# Side-chain replacements in a minibinder for a DUF736 protein

The target is a DUF736 domain-containing protein from Alphaproteobacteria: MTQIGTFTRNDDGFFGNLSTLTIEAKIAILPAEKSKTENAPDHLIYCEGTAVGAAWDRAGDKAGDYLSVSIDDPSFTQPIRAKLFRSDAENSVWSMHWNRSSKRDGRG

The starting design is a 75-residue helical minibinder: SLYELEELFEKYYKEGRSPRELSRLMNRLVEERGIETWKEAKEYIKELAKKFGLSEWRLQYLGYTAMVDLIARNQ

Folding the sequences together gives this model.
């Protein structure tokens, strides 16, 4: 996985930067309104006042709990799919990690 | 000036300018105000919404990008 962002968690949500070779964006990940739909996202993601994605709480196996993150924009060839993990013991610093989706044939 | 920038924000908001333009203008307001904490930024935005009779929650959403750096500094 490649780290593409560092976020700080506070009472209002997760706030940080998405930083790649071509993207530098300030991101807010905020609680979503309660929904009766079981697959509704737990968080909504904003950049510059515009909704750009969603996130879901996930129960982790070895890594503990994390957020599954989807961020999309018309300029992207495909959505960014990433995971947001706790990075410190105080549960305030979180890191966003990304993998390119690829086949398992070993030809990258 | 800060006063002129606040008046411009109200004008652009009421003209229906895009969320991105309004968010960028909010970022400038927070910077020009000299705000150093994210809680101070939230209070400023609340007062601005009250001053212009605008939705507080919408202005807060426009301001969260400005708060990112403030939140990082207050760790």
């Amino acid at each position: 996985m490649t780290q593409i962002g560092t976020f700080t968690r506070n009472d209002d949500g997760f706030f940080g930067n998405l930083s790649t070779l071509t993207i530098e964006a300030k991101i807010a990940i905020l609680p979503a309104e309660k929904s009766k739909t079981e697959n509704a996202p737990d968080h909504l993601i904003y950049c510059e006042g515009t909704a750009v994605g969603a996130a879901w709480d996930r129960a982790g196996d070895k890594a503990g709990d994390y957020l599954s993150v989807s961020i999309d924009d018309p300029s992207f060839t495909q959505p960014i799919r990433a995971k947001l993990f706790r990075s410190d013991a105080e549960n305030s610093v979180w890191s966003m990690h990304w993998n390119r989706s690829s086949k398992r044939d070993g030809r990258g | 000036s800060l006063y002129e920038l606040e008046e411009l924000f109200e004008k652009y908001y009421k003209e229906g300018r895009s969320p991105r333009e309004l968010s960028r203008l909010m970022n400038r307001l927070v910077e020009e105000r000299g705000i150093e904490t994210w809680k101070e930024a939230k209070e400023y935005i609340k007062e601005l919404a009250k001053k212009f009779g605008l939705s507080e929650w919408r202005l807060q959403y426009l301001g969260y990008t400005a708060m990112v750096d403030l939140i990082a500094r207050n760790q």

The site lies mostly on the target's strands. The binder's fourth helix crosses target F15, A28, L30 and Y46, with target T8 and K26 alongside. Its second helix meets target loop residues E48 and G49, and its third reaches target N10 and D12.

All structures and binding outcomes here are computational predictions, not measurements. Each candidate carries replacements in the binder and is compared with the reference, the best design so far.

## Y61E + Y64G

What happens when the fourth helix gives up two tyrosines?

Result: Predicted affinity rises sharply, and this candidate becomes the reference. E61 keeps the tyrosine's contacts with target L30 and Y46 and adds a hydrogen bond to Y46. Y64 lay against target F15, A28 and L30, whereas G64 only grazes the first two, and binder M67 now reaches F15. Removing bulk may let the helix settle better, although the two effects cannot be separated.

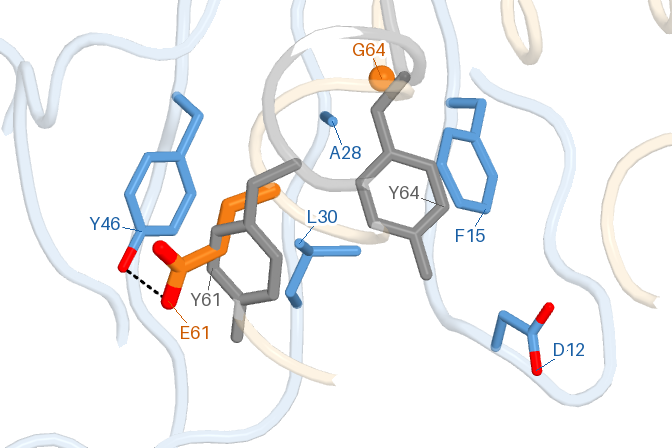
Y61E + Y64G, with old side chains gray, new ones orange, and target F15, A28, L30 and Y46 blue. Only one of the repeated predictions is pictured each time, with dashes for its possible hydrogen bonds; the text follows the consensus of the predictions, so the two can differ.

## W38A + A72N

How does trimming the third helix while adding an amide to the fourth fare?

Result: The candidate is predicted to bind more tightly, and both replacements carry forward. W38 contacted target N10 and D11, while A38 only brushes N10. Position 72, previously without a stable partner, hydrogen-bonds to target N17. That bond may outweigh the lost packing, but neither replacement is tested alone.

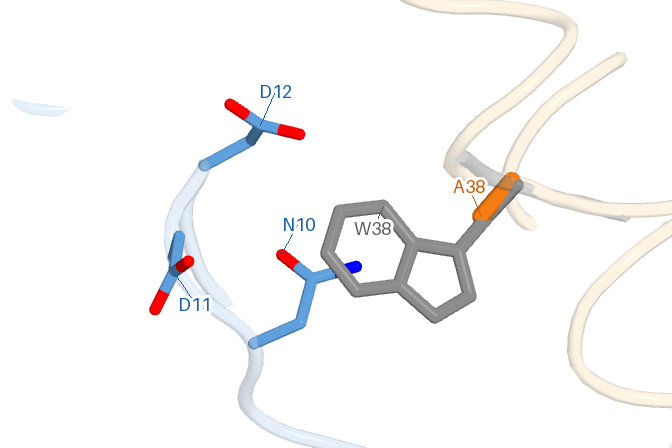
W38A beside target N10, D11 and D12.

## G64A + T65S

Does adding a methyl group at 64 and removing one at 65 matter?

Result: Predicted affinity falls, so the reference stays. A64 makes only faint contact with target F15, A28 and L30, little more than glycine did. S65 exchanges threonine's packing against target K26 for a hydrogen bond. These contacts do not clearly explain the loss.

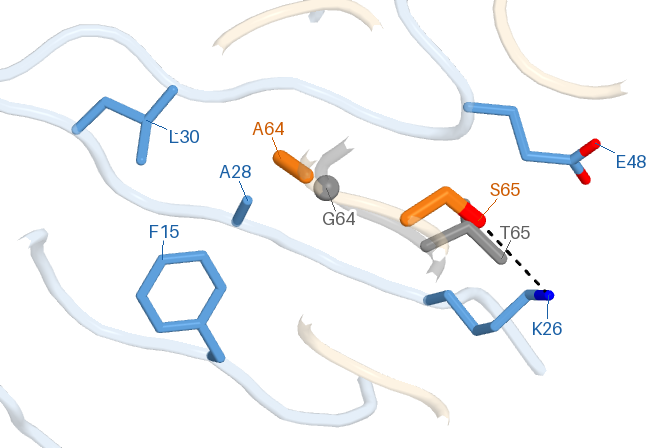
G64A + T65S with target F15, K26, A28 and L30.

## M67Y + D69L

What do a ring at 67 and a hydrophobic residue at 69 do?

Result: This candidate is predicted to bind far more weakly and is dropped. It has no reliable modelled placement. In the reference, M67 rests against target F15 and D69 forms a salt bridge with target K26. Leucine cannot supply that charge, and tyrosine may fit less easily than flexible methionine.

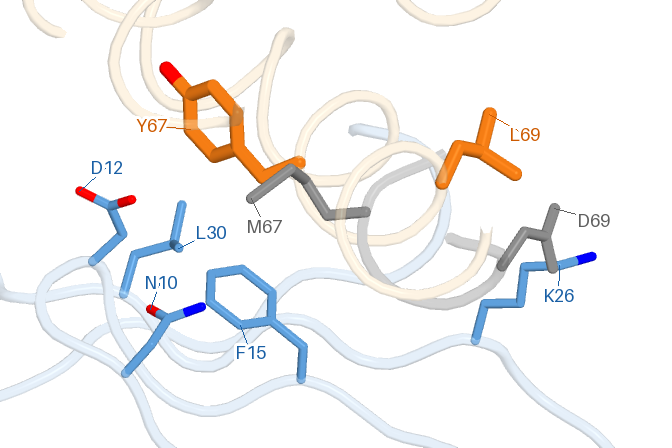
M67Y + D69L near target F15 and K26.

## S23F + R58M

How does the target's E48–G49 loop respond to more hydrophobic neighbours?

Result: Predicted affinity falls steeply, leaving the reference unchanged. The candidate's position on the target is uncertain. S23 sat against target E48, where phenylalanine may be too large. R58 donated a hydrogen bond to the target's G49 backbone, which methionine's side chain cannot do.

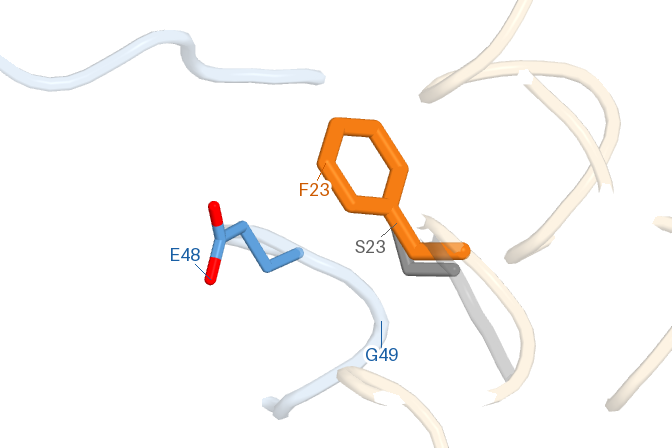
S23F laid onto the reference pose, beside target E48 and G49.

## W57R

What follows from exchanging tryptophan for arginine early in the fourth helix?

Result: Tighter binding is predicted, and W57R joins the reference. Tryptophan only skimmed target P31, E33 and Y46. Arginine lies against target L30 and hydrogen-bonds to the backbone of P31. The gain belongs to this replacement alone, probably because arginine combines a long stem for packing with a tip that donates hydrogen bonds.

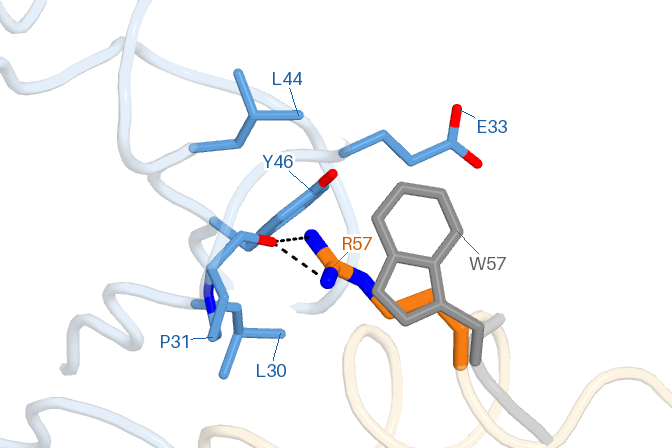
W57R among target L30, P31, E33 and Y46.

## E61K + I71F

What if position 61 reverses its charge and 71 becomes aromatic?

Result: A large fall in predicted affinity rules the pair out. K61 retains glutamate's contacts with target L30 and Y46, including a hydrogen bond, and F71 adds target N10 to T8 and F15. However, binder R57 loses target L30, and binder R58 loses target G49. Lysine may repel these nearby arginines, or the larger ring may shift the helix.

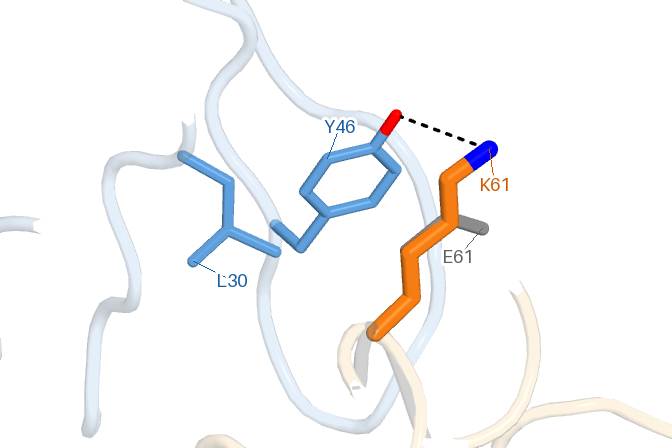
E61K beside target L30 and Y46.

## R20H + Q75S

How do shorter polar residues fare in the second helix and at the C-terminus?

Result: Predicted affinity is essentially unchanged, and the reference is kept. H20 replaces the salt bridge to target E48 with a hydrogen bond and packing. S75 loses glutamine's hydrogen bond to target T8. Neither original interaction appears essential, though opposing effects could cancel.

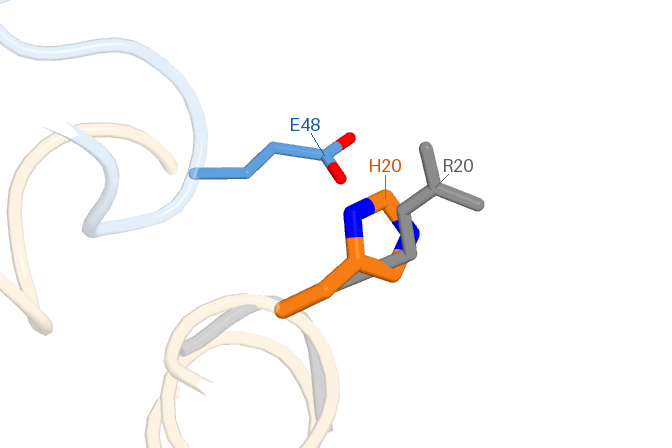
R20H facing target E48.

## Q75M

And if the terminal glutamine becomes methionine?

Result: The candidate is predicted to bind about as tightly as the reference, which stays. The hydrogen bond to target T8 gives way to glancing contacts with T8 and V93. This suggests that the bond contributes little, as is common at a mobile chain end.

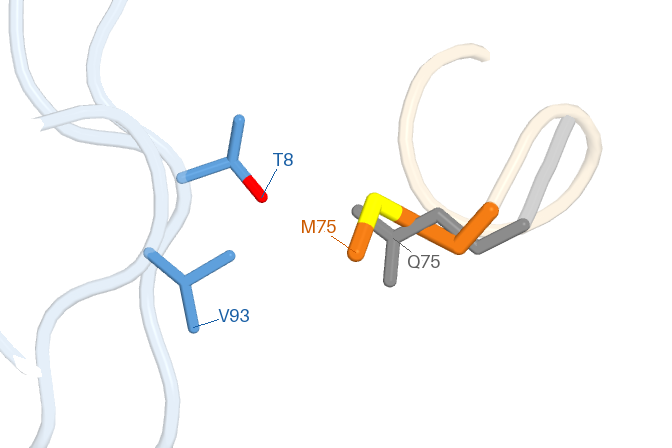
Q75M near target T8 and V93.

## S23Y + G64Y

What happens when two small residues become tyrosines?

Result: Much weaker binding is predicted, and neither is retained. Y23 still contacts target E48, while Y64 reaches target D12, F15 and L30, beyond glycine's light touch. Binder T65 gains a hydrogen bond to the E48 backbone, but binder R24, R57 and R58 lose their respective interactions with target E48, L30 and G49. The added bulk plausibly displaces the binder.

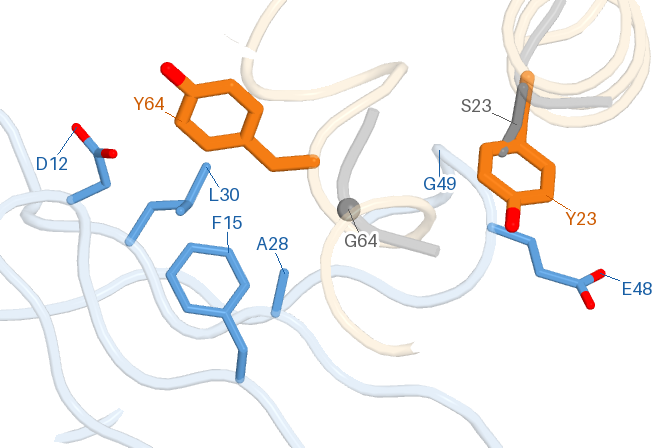
S23Y + G64Y with target D12, F15, L30 and E48.

## V68E

How does a carboxylate fare at 68, near target K26?

Result: Predicted affinity falls sharply, so valine remains. No dependable bound arrangement emerges. V68 nestles against target F15, G16 and K26, and burying a charge there probably costs more than pairing with the lysine could repay.

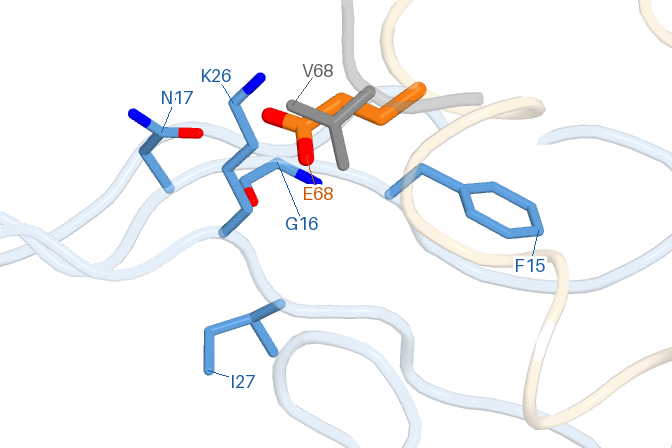
V68E among target F15, G16 and K26.

## R58Y + G64I

What comes of a ring at 58 and a branched side chain at 64?

Result: The pair is predicted to bind more weakly and is set aside. Y58 loses arginine's hydrogen bond to target G49. I64 packs more fully than glycine, against target I27, A28 and Y46. Meanwhile, binder E61 leaves target L30 and gains a backbone hydrogen bond with G49, suggesting that the helix shifts.

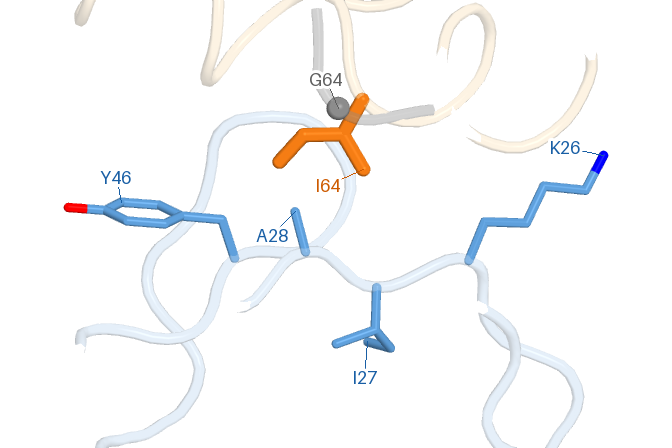
G64I beside target I27, A28 and Y46.

## S23I + E61F

What if positions 23 and 61 both turn hydrophobic?

Result: The reference stands, as predicted affinity falls a long way. The candidate cannot be placed with confidence. Phenylalanine cannot reproduce E61's hydrogen bond to target Y46, and isoleucine may crowd target E48 where serine fitted.

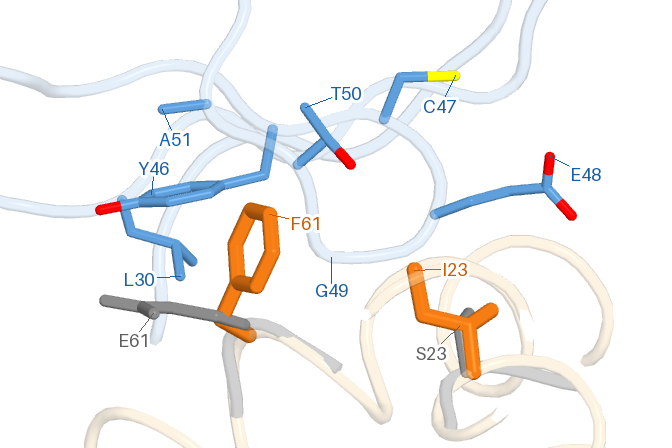
S23I + E61F laid onto the reference pose, near target L30, Y46 and E48.

## R58M + M67D

How does the binder fare with methionine at 58 and aspartate at 67?

Result: It is predicted to bind far more weakly, and the pair is discarded. With no trustworthy complex, the explanation rests on the old contacts. M58 cannot make arginine's hydrogen bond to target G49, and charged D67 is probably a poorer neighbour than methionine for target F15.

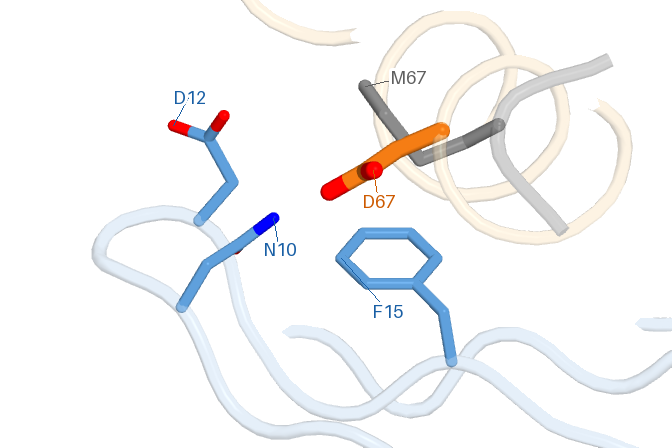
M67D laid onto the reference pose, near target N10, D12 and F15.

## R57L + T65K

What does moving a positive charge from 57 to 65 do?

Result: Predicted affinity falls heavily, and the reference holds. L57 loses arginine's contacts with target L30 and P31 and only grazes E33. K65 contacts target E48 as well as K26, but brings a positive charge close to that lysine, where threonine was neutral. Repulsion may compound the lost contacts.

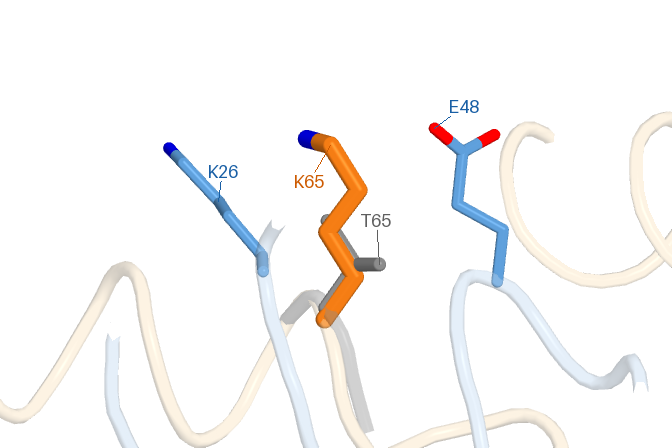
T65K with target K26 and E48.

## D69P

What is the effect of proline within the fourth helix?

Result: Far weaker binding is predicted, so aspartate stays. P69 still touches target K26 but loses the salt bridge, and binder N72 loses its hydrogen bond to target N17. Proline lacks a backbone NH, so helix distortion may add to the cost of removing the charge.

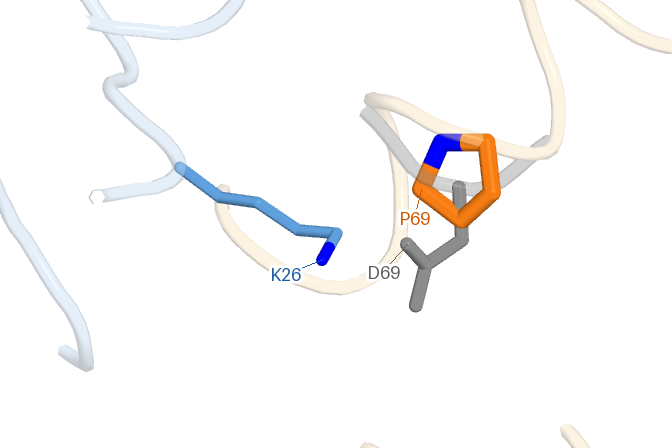
D69P beside target K26.

## R57L + I71A

How does leucine at 57 fare alongside alanine at 71?

Result: Predicted affinity falls, and neither replacement is kept. L57 has no lasting target contact to replace arginine's hold on L30 and P31. A71 keeps target T8 but no longer reaches F15. Either loss could contribute.

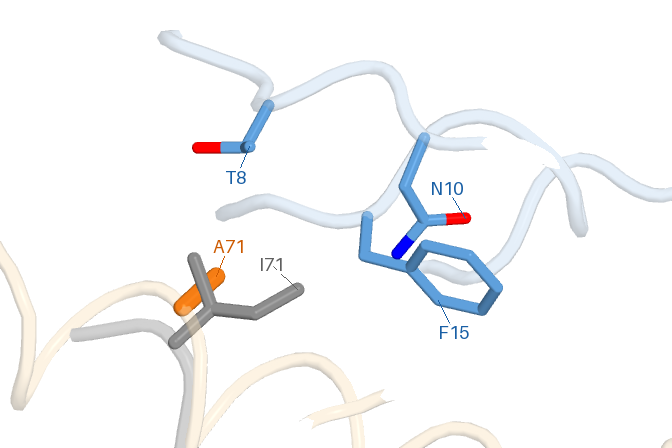
I71A near target T8, N10 and F15.

## What this target wants from a binder

The best design carries W38A + W57R + Y61E + Y64G + A72N: SLYELEELFEKYYKEGRSPRELSRLMNRLVEERGIETAKEAKEYIKELAKKFGLSERRLQELGGTAMVDLINRNQ

Its interface is modelled with confidence, and it is predicted to bind far more tightly than the start.

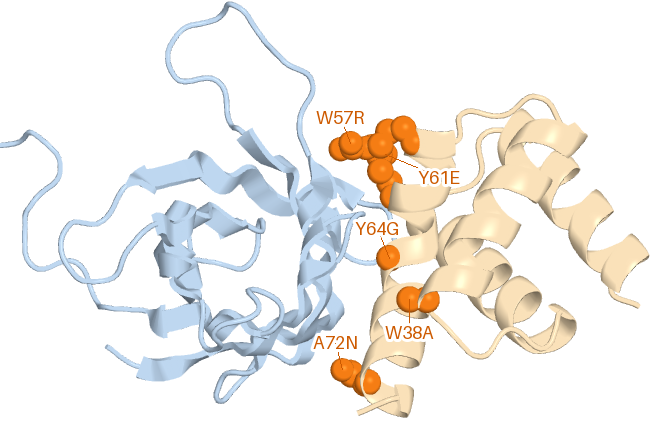
The final complex, with the target pale blue, the binder pale orange and side chains that differ from the start as orange spheres.

The predictions favor a fourth helix that covers target F15 with medium-sized hydrophobic side chains, binder M67, V68 and I71, and has glycine at 64. Around these, they favor matched polar partners: binder R57 and R58 for the target backbone at P31 and G49, E61 for target Y46, D69 for target K26, and N72 for target N17. On the second helix, small S23 and positive R24 face target E48. Binder positions 20 and 75 appear more tolerant, and 38 does not seem to need a large ring.

The clearest things to avoid, each tested alone, are glutamate at 68 and proline at 69. Paired replacements also argue, less directly, against bulk at 23 or 64, lysine at 61 or 65, tyrosine or aspartate at 67, and removing the arginines at 57 or 58. Extra local packing is not favored when it comes at the expense of interactions elsewhere along the interface.